# Shaping a nanobody against a GNAT family acetyltransferase

Target acetyltransferase: MELIELQDEDLSKFKMLLQESFQYGYENVYGKCEELILPEKDIDECLKKENSNAYVMKNDDSILGGVIVETNEKTQHNHLDFLFVSTSSQNKGIGQKIWEEIETLYPNTKIWETCTPYFDKRNIHFYVNKLGFHIVEFLNEKNPEPDWDKDHPMRDEEMFRFEKVMK

Starting nanobody: EVQLVESGGGVVQPGGSLRLSCAASGFIIRFFAMYWYRQAAGIERELIATITFSGSTSYVDSVKGRFTISRDNSENTMYLQMNSLRAEDTGLYYCARKLFGRPEIGYWGQGTLVTVSS

The two are predicted to dock like this:
């Protein structure tokens, strides 16, 4: 099994599995929901960014999981946009393997960053306890993003911001 | 496709009221924070009201007590009730949503014009 760049023939399946992974996590906490919580359009916007790179982990022709990252060549402060494991492949260490290969692919990274909504306990556990990220901020009404929200006293979605400082 | 469509703008006298609507399609509003911005001529858009995922609301000081943000999840629509309107409330009003899990606004409506004049 190997991590490879996302190809066009895998794109539709990639997006579906990513949506299913978030849906599964939500439904485990809040109960069944017929509506998709992660719109396809939001994934498309993420993939359109020039500095965005997407990868899949495959075993033969089966997609086991995937990841989208966003890089900044100048600062080496890179962002983990999405990381998912297919629901059939969970609890087999696939997510950690994906992340370890990403860290190897981007060896000059100074800081990896990611955000997640406050209610997403599964991702919080994964980022902190499995991937070695640290919660550095809780973005809310009383603690907005610095600088870009300075003139707007109102608050973002309640999210945790995570960092992993690389050596 | 994700769309936000504002309506309800118009011409009103000082002290009057308007109710703006933001009809959302392509996503379910109860899963996202939603925002109202306004833009007076010649200045940048300013955030004026927020309703969070949990339903908490926040307002800039200039509209507190006069404006109320709300949403109807069954209609997939957000509202801004504007009371005691003043001339300085004149401008284009936009609803907005951030990209999933990101701090930047990803989607804007086209705006609805509010004119407060005697």
């Amino acid at each position: 099994m190997e991590l490879i760049e996302l190809q066009d023939e895998d794109l539709s399946k990639f997006k579906m599995l990513l949506q299913e992974s978030f849906q599964y996590g939500y439904e485990n906490v809040y109960g069944k929901c017929e509506e998709l919580i992660l719109p396809e359009k939001d994934i498309d916007e993420c993939l359109k960014k020039e500095n965005s790179n997407a990868y899949v982990m495959k075993n033969d022709d089966s997609i086991l999981g995937g990841v989208i990252v966003e890089t900044n060549e100048k600062t080496q402060h890179n962002h983990l946009d999405f990381l998912f494991v297919s629901t059939s492949s969970q609890n087999k260490g696939i997510g950690q393997k994906i992340w370890e290969e990403i860290e190897t692919l981007y060896p000059n990274t100074k800081i990896w960053e990611t955000c997640t909504p406050y209610f997403d306990k599964r991702n919080i556990h994964f980022y902190v306890n499995k991937l070695g990220f640290h919660i550095v901020e809780f973005l809310n009404e009383k603690n907005p993003e610095p600088d870009w929200d300075k003139d707007h006293p109102m608050r973002d979605e309640e999210m945790f911001r995570f960092e992993k400082v690389m050596k | 496709e994700v769309q936000l469509v504002e309506s309800g703008g118009g011409v009103v006298q000082p002290g009057g009221s308007l109710r703006l609507s933001c009809a959302a399609s392509g996503f379910i509003i109860r899963f996202f924070a939603m925002y109202w911005y306004r833009q007076a001529a010649g200045i940048e858009r300013e955030l004026i009201a927020t309703i969070t995922f949990s339903g908490s609301t926040s307002y800039v000081d200039s509209v507190k007590g006069r404006f109320t943000i709300s949403r109807d999840n069954s209609e997939n629509t957000m509202y801004l009730q504007m009371n005691s309107l003043r001339a300085e409330d004149t401008g284009l009003y936009y609803c907005a949503r951030k990209l999933f899990g990101r701090p930047e606004i990803g989607y804007w409506g086209q705006g609805t014009l509010v004119t407060v004049s005697s």

The site combined a hydrophobic patch (target F22, L38 and F82) with many acidic residues, including E35, D42, E45 and D156. The nanobody reached it mainly through its CDR1 and CDR3 loops. Numbering runs sequentially along each chain, without an antibody scheme.

All structures and binding effects here were computed, and none has been checked by experiment. Each mutant was built from and compared with the best design so far, called the reference.

## CDR3 and the target's D156 loop

The first mutant combined K98P, F100I and G101N. Binder K98 had formed a salt bridge with target D156, F100 had rested on the hydrophobic patch, and G101 had grazed target C115 and M159. Computed binding went down. Proline gave up the salt bridge, while I100 kept the same partners and N101 made only light contact. Either the lost charge or the smaller side chain at 100 could have been responsible.

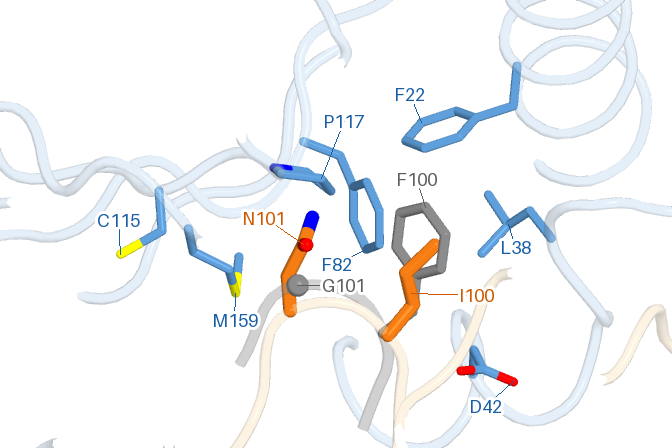
F100I and G101N near target F22, L38, F82 and P117, with old side chains gray, new ones orange and target residues blue. Dashes in these pictures mark polar contacts in a single prediction; a bond that most other predictions lack is treated as absent in the text.

P103S replaced a CDR3 proline that lay against target E145. It scored above the reference and was carried forward. Serine only brushed target E145 and M159, but binder T50 gained packing and a hydrogen bond to the backbone of target R155. Removing the rigid proline may have let the interface settle differently.

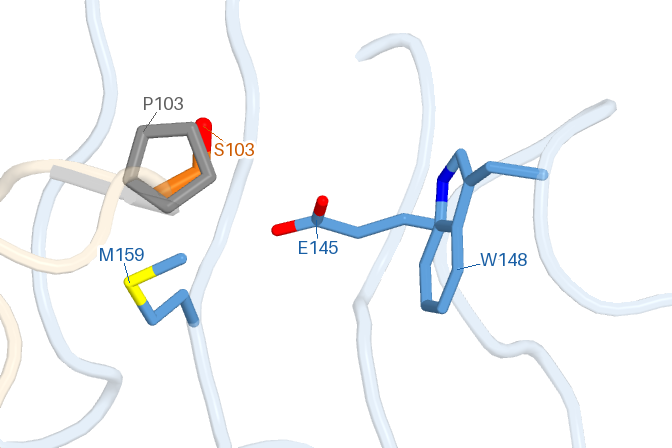
P103S beside target E145, W148 and M159.

Y35S changed a CDR1 tyrosine that hydrogen-bonded to target D156. The predicted loss was large. Serine, probably too short to span the gap, made no lasting contact. The nanobody shifted, and its R30 lost a salt bridge with target E35.

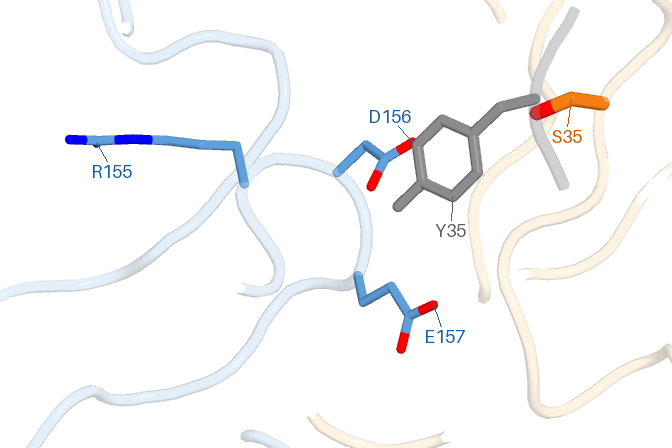
Y35S beside target R155, D156 and E157.

F32L, S58E and S103W came together. Binder F32 had leaned on target P39, S58 in CDR2 had hydrogen-bonded to the backbone of target R155, and S103 had made little contact. This mutant scored far below the reference. It had no reliable modeled pose, so the contacts could not explain the drop.

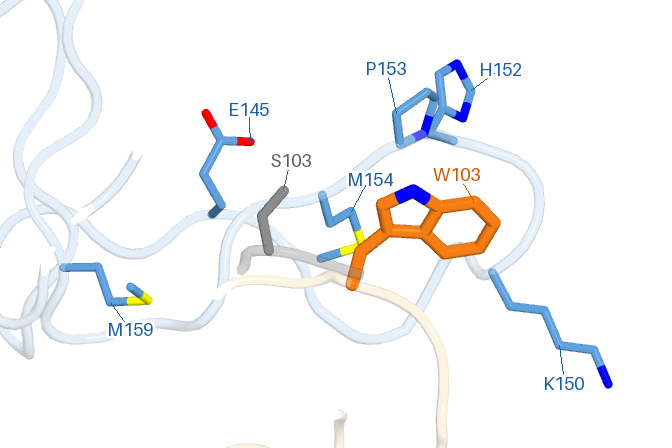
S103W with target E145, H152, M154 and M159.

## The hydrophobic patch and neighboring helix

F100I alone altered the ring that contacted target F22, I37, L38, D42 and F82. The mutant was predicted to bind more weakly. Isoleucine kept the backbone hydrogen bond to D42 but no longer reached I37, and binder T50 lost its hold on target R155. A broad aromatic ring probably covered this patch better than a short, branched chain.

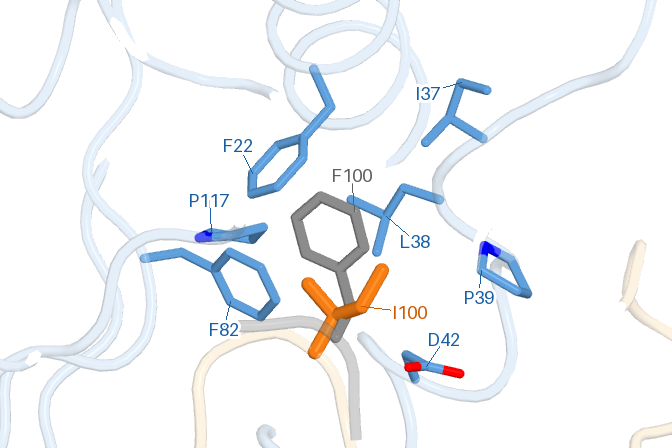
F100I among target F22, I37, L38, D42 and F82.

Another mutant carried T57V, L99R and E104N. Binder T57 had hardly met the target, L99 had lain against target D42 and E45, and E104 had paired with target K49. Computed binding fell sharply, leaving no dependable pose. Losing the leucine's packing or the salt bridge could have mattered, but their effects could not be separated.

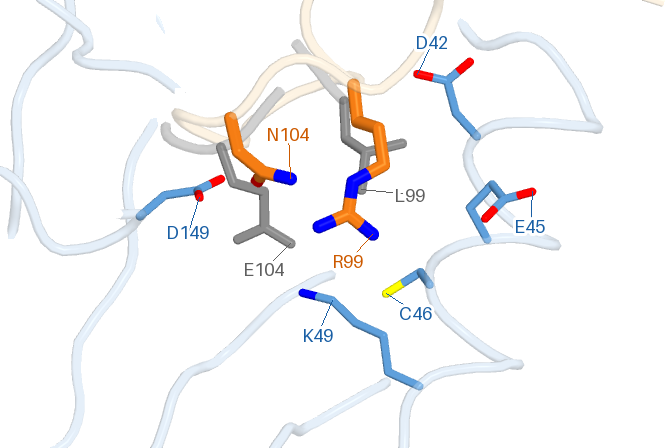
L99R and E104N with target D42, E45 and K49.

## CDR1 and the charged contacts

F31Y added a hydroxyl to a CDR1 ring nestled among target Y26, C33, E35 and I37. It was expected to hurt badly. Tyrosine retained only Y26 and I37, while binder R30 lost its salt bridge and F32 left target P39. This largely nonpolar spot may have had no room for a hydroxyl.

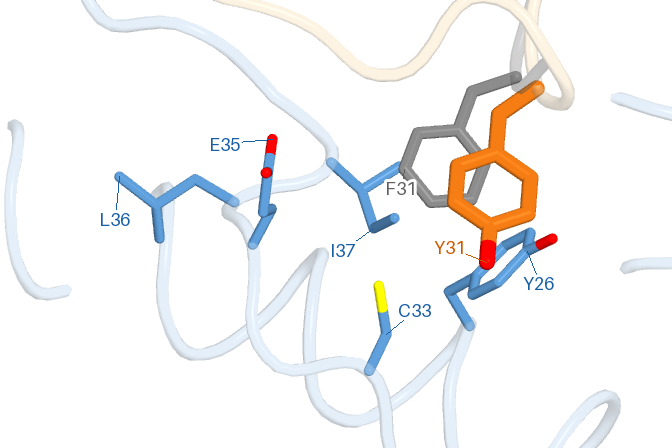
F31Y among target Y26, C33, E35 and I37.

R102Q replaced a CDR3 arginine that bridged to target E70 and D81, rested on H79 and sat near the like-charged K49. The mutant scored below the reference. Glutamine hydrogen-bonded to K49, but the salt bridges vanished and the pose moved. Pairing with the acids apparently outweighed any repulsion from the lysine.

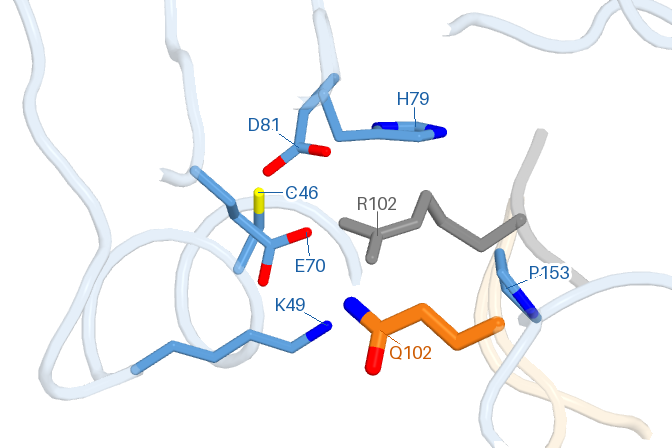
R102Q near target K49, E70, H79 and D81.

R30K, F32L and L99K together changed the binder's partners for target E35, for P39, and for D42 and E45, respectively. The result was a large predicted loss. The nanobody could not be placed with confidence, and no single substitution could be blamed.

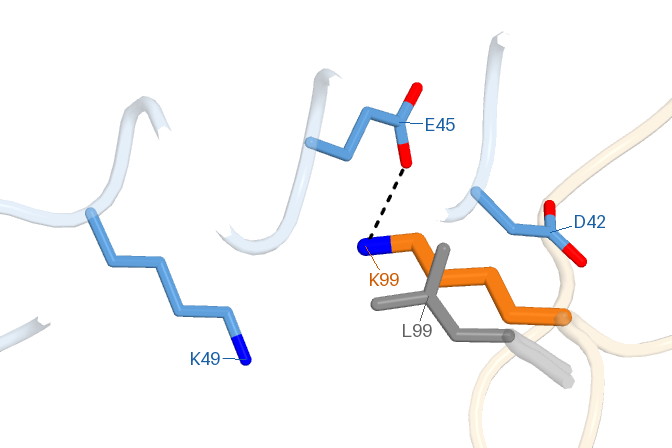
L99K with target D42, E45 and K49.

Y107A trimmed a CDR3 tyrosine that lay along target K41, D42 and E45 and hydrogen-bonded to D42. Computed binding declined. Alanine merely grazed K41, and new contacts elsewhere, including binder T52 with target E158, apparently could not replace the ring and its hydroxyl.

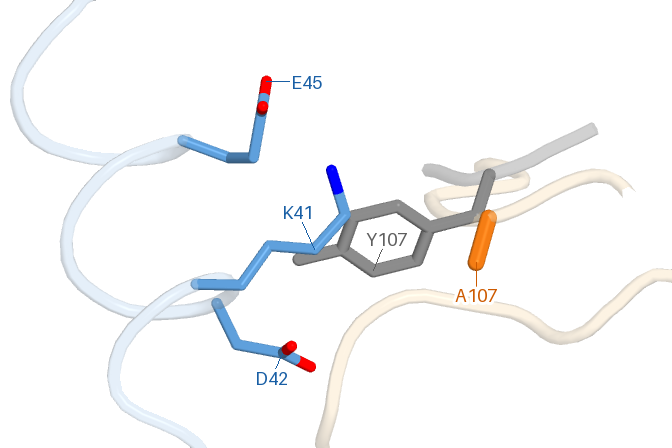
Y107A beside target K41, D42 and E45.

I28T changed a CDR1 isoleucine resting on target E35. This mutant was predicted to bind more tightly and became the reference. Threonine kept that contact, and binder F31 now also reached target L36. A smaller, more polar side chain may have been a better neighbor for the glutamate.

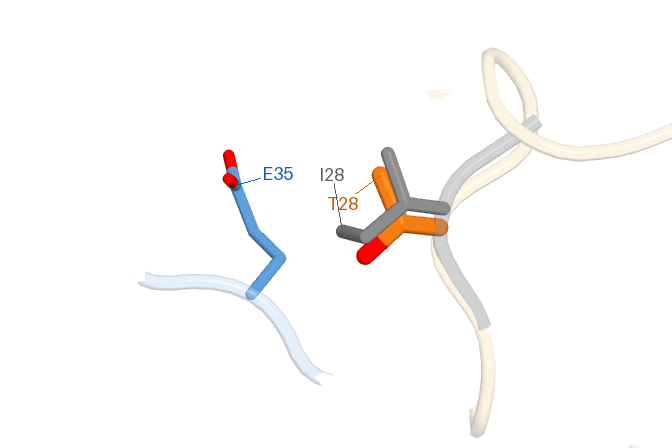
I28T beside target E35.

## Across CDR3 and CDR2

F100I was then made with T28 in place, where the phenylalanine still touched target F22, I37, L38, D42 and F82. It scored far below the reference. Isoleucine preserved the backbone hydrogen bond but lost packing against both I37 and D42, again suggesting that the patch suited the larger ring.

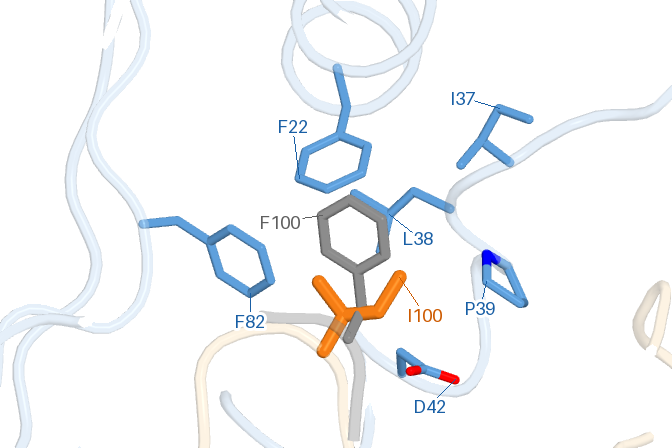
F100I with target F22, I37, L38, D42 and F82.

Y59W enlarged a CDR2 residue that only skimmed target M154. Computed binding was essentially unchanged. Tryptophan found no stable partner, and some contacts elsewhere slipped. The position probably lay too far toward the edge to matter much.

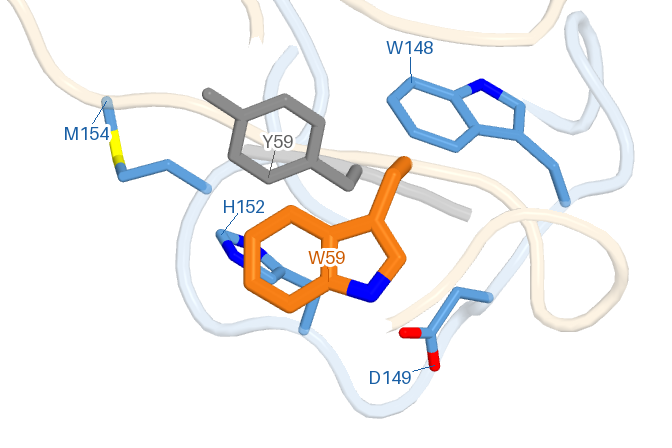
Y59W near target W148, H152 and M154.

L99K, by itself, put a positive charge where leucine had lain against target D42 and E45. The mutant was predicted to bind far more weakly and yielded no trustworthy pose. Lysine might seem a natural partner for those acids, yet every mutant with lysine or arginine here fared poorly. Leucine's shape may have mattered more than charge pairing, perhaps by supporting CDR3.

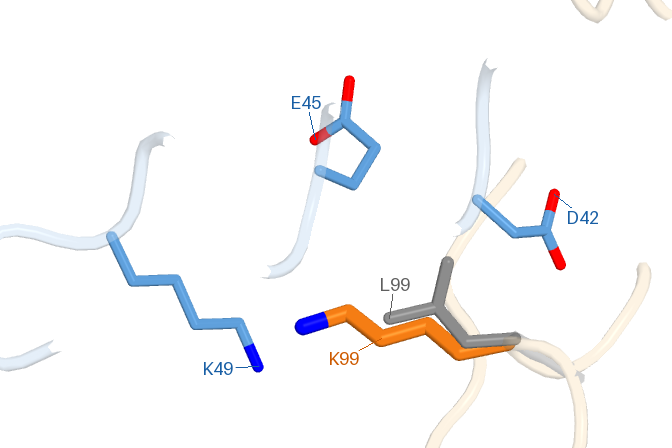
L99K laid onto the earlier design's pose, beside target D42, E45 and K49.

T50V, S54D and G101N were made together. Binder T50 had by now only brushed target M154 and R155, S54 had no consistent partner, and G101 had grazed target C115 and M159. The combination brought a predicted gain and was kept. V50 settled against target M154, D54 lightly touched target R155, and N101 met target P117. Added packing was a plausible cause, though no substitution was tested alone.

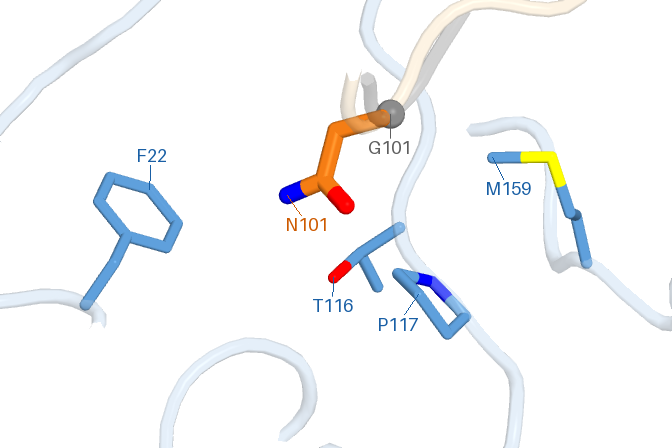
G101N near target F22, T116, P117 and M159.

## The whole interface

The best design carried I28T, T50V, S54D, G101N and P103S. It scored far above the start and had a confidently predicted interface.

Its sequence: EVQLVESGGGVVQPGGSLRLSCAASGFTIRFFAMYWYRQAAGIERELIAVITFDGSTSYVDSVKGRFTISRDNSENTMYLQMNSLRAEDTGLYYCARKLFNRSEIGYWGQGTLVTVSS

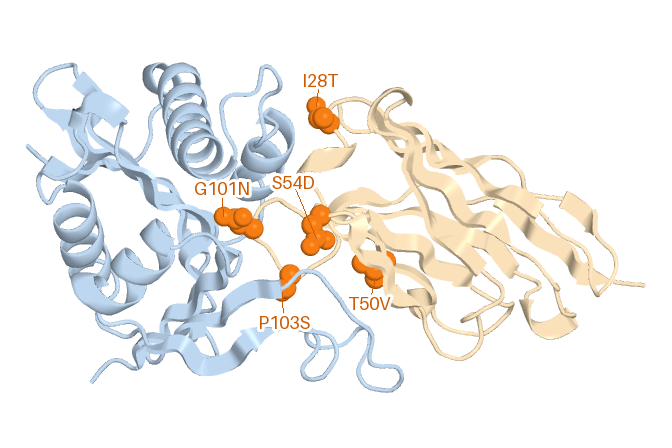
The final complex, with the target pale blue, the binder pale orange and side chains that differ from the start as orange spheres.

The predictions favored an aromatic core on the binder: F100 on the hydrophobic patch, F31 against target Y26 and I37, and Y35 and Y107 hydrogen-bonding to target D156 and D42, respectively. They also favored leucine at binder position 99, arginine at 102 to pair with target E70 and D81, and small polar residues at 28 and 103. Binder R30, R97, K98 and E104 supplied further salt bridges, though their individual worth was not isolated.

The changes to avoid, by the same predictions, were shrinking binder Y35, F100 or Y107, adding a hydroxyl to F31, neutralizing R102, and placing a positive charge at 99 simply because acids lay nearby.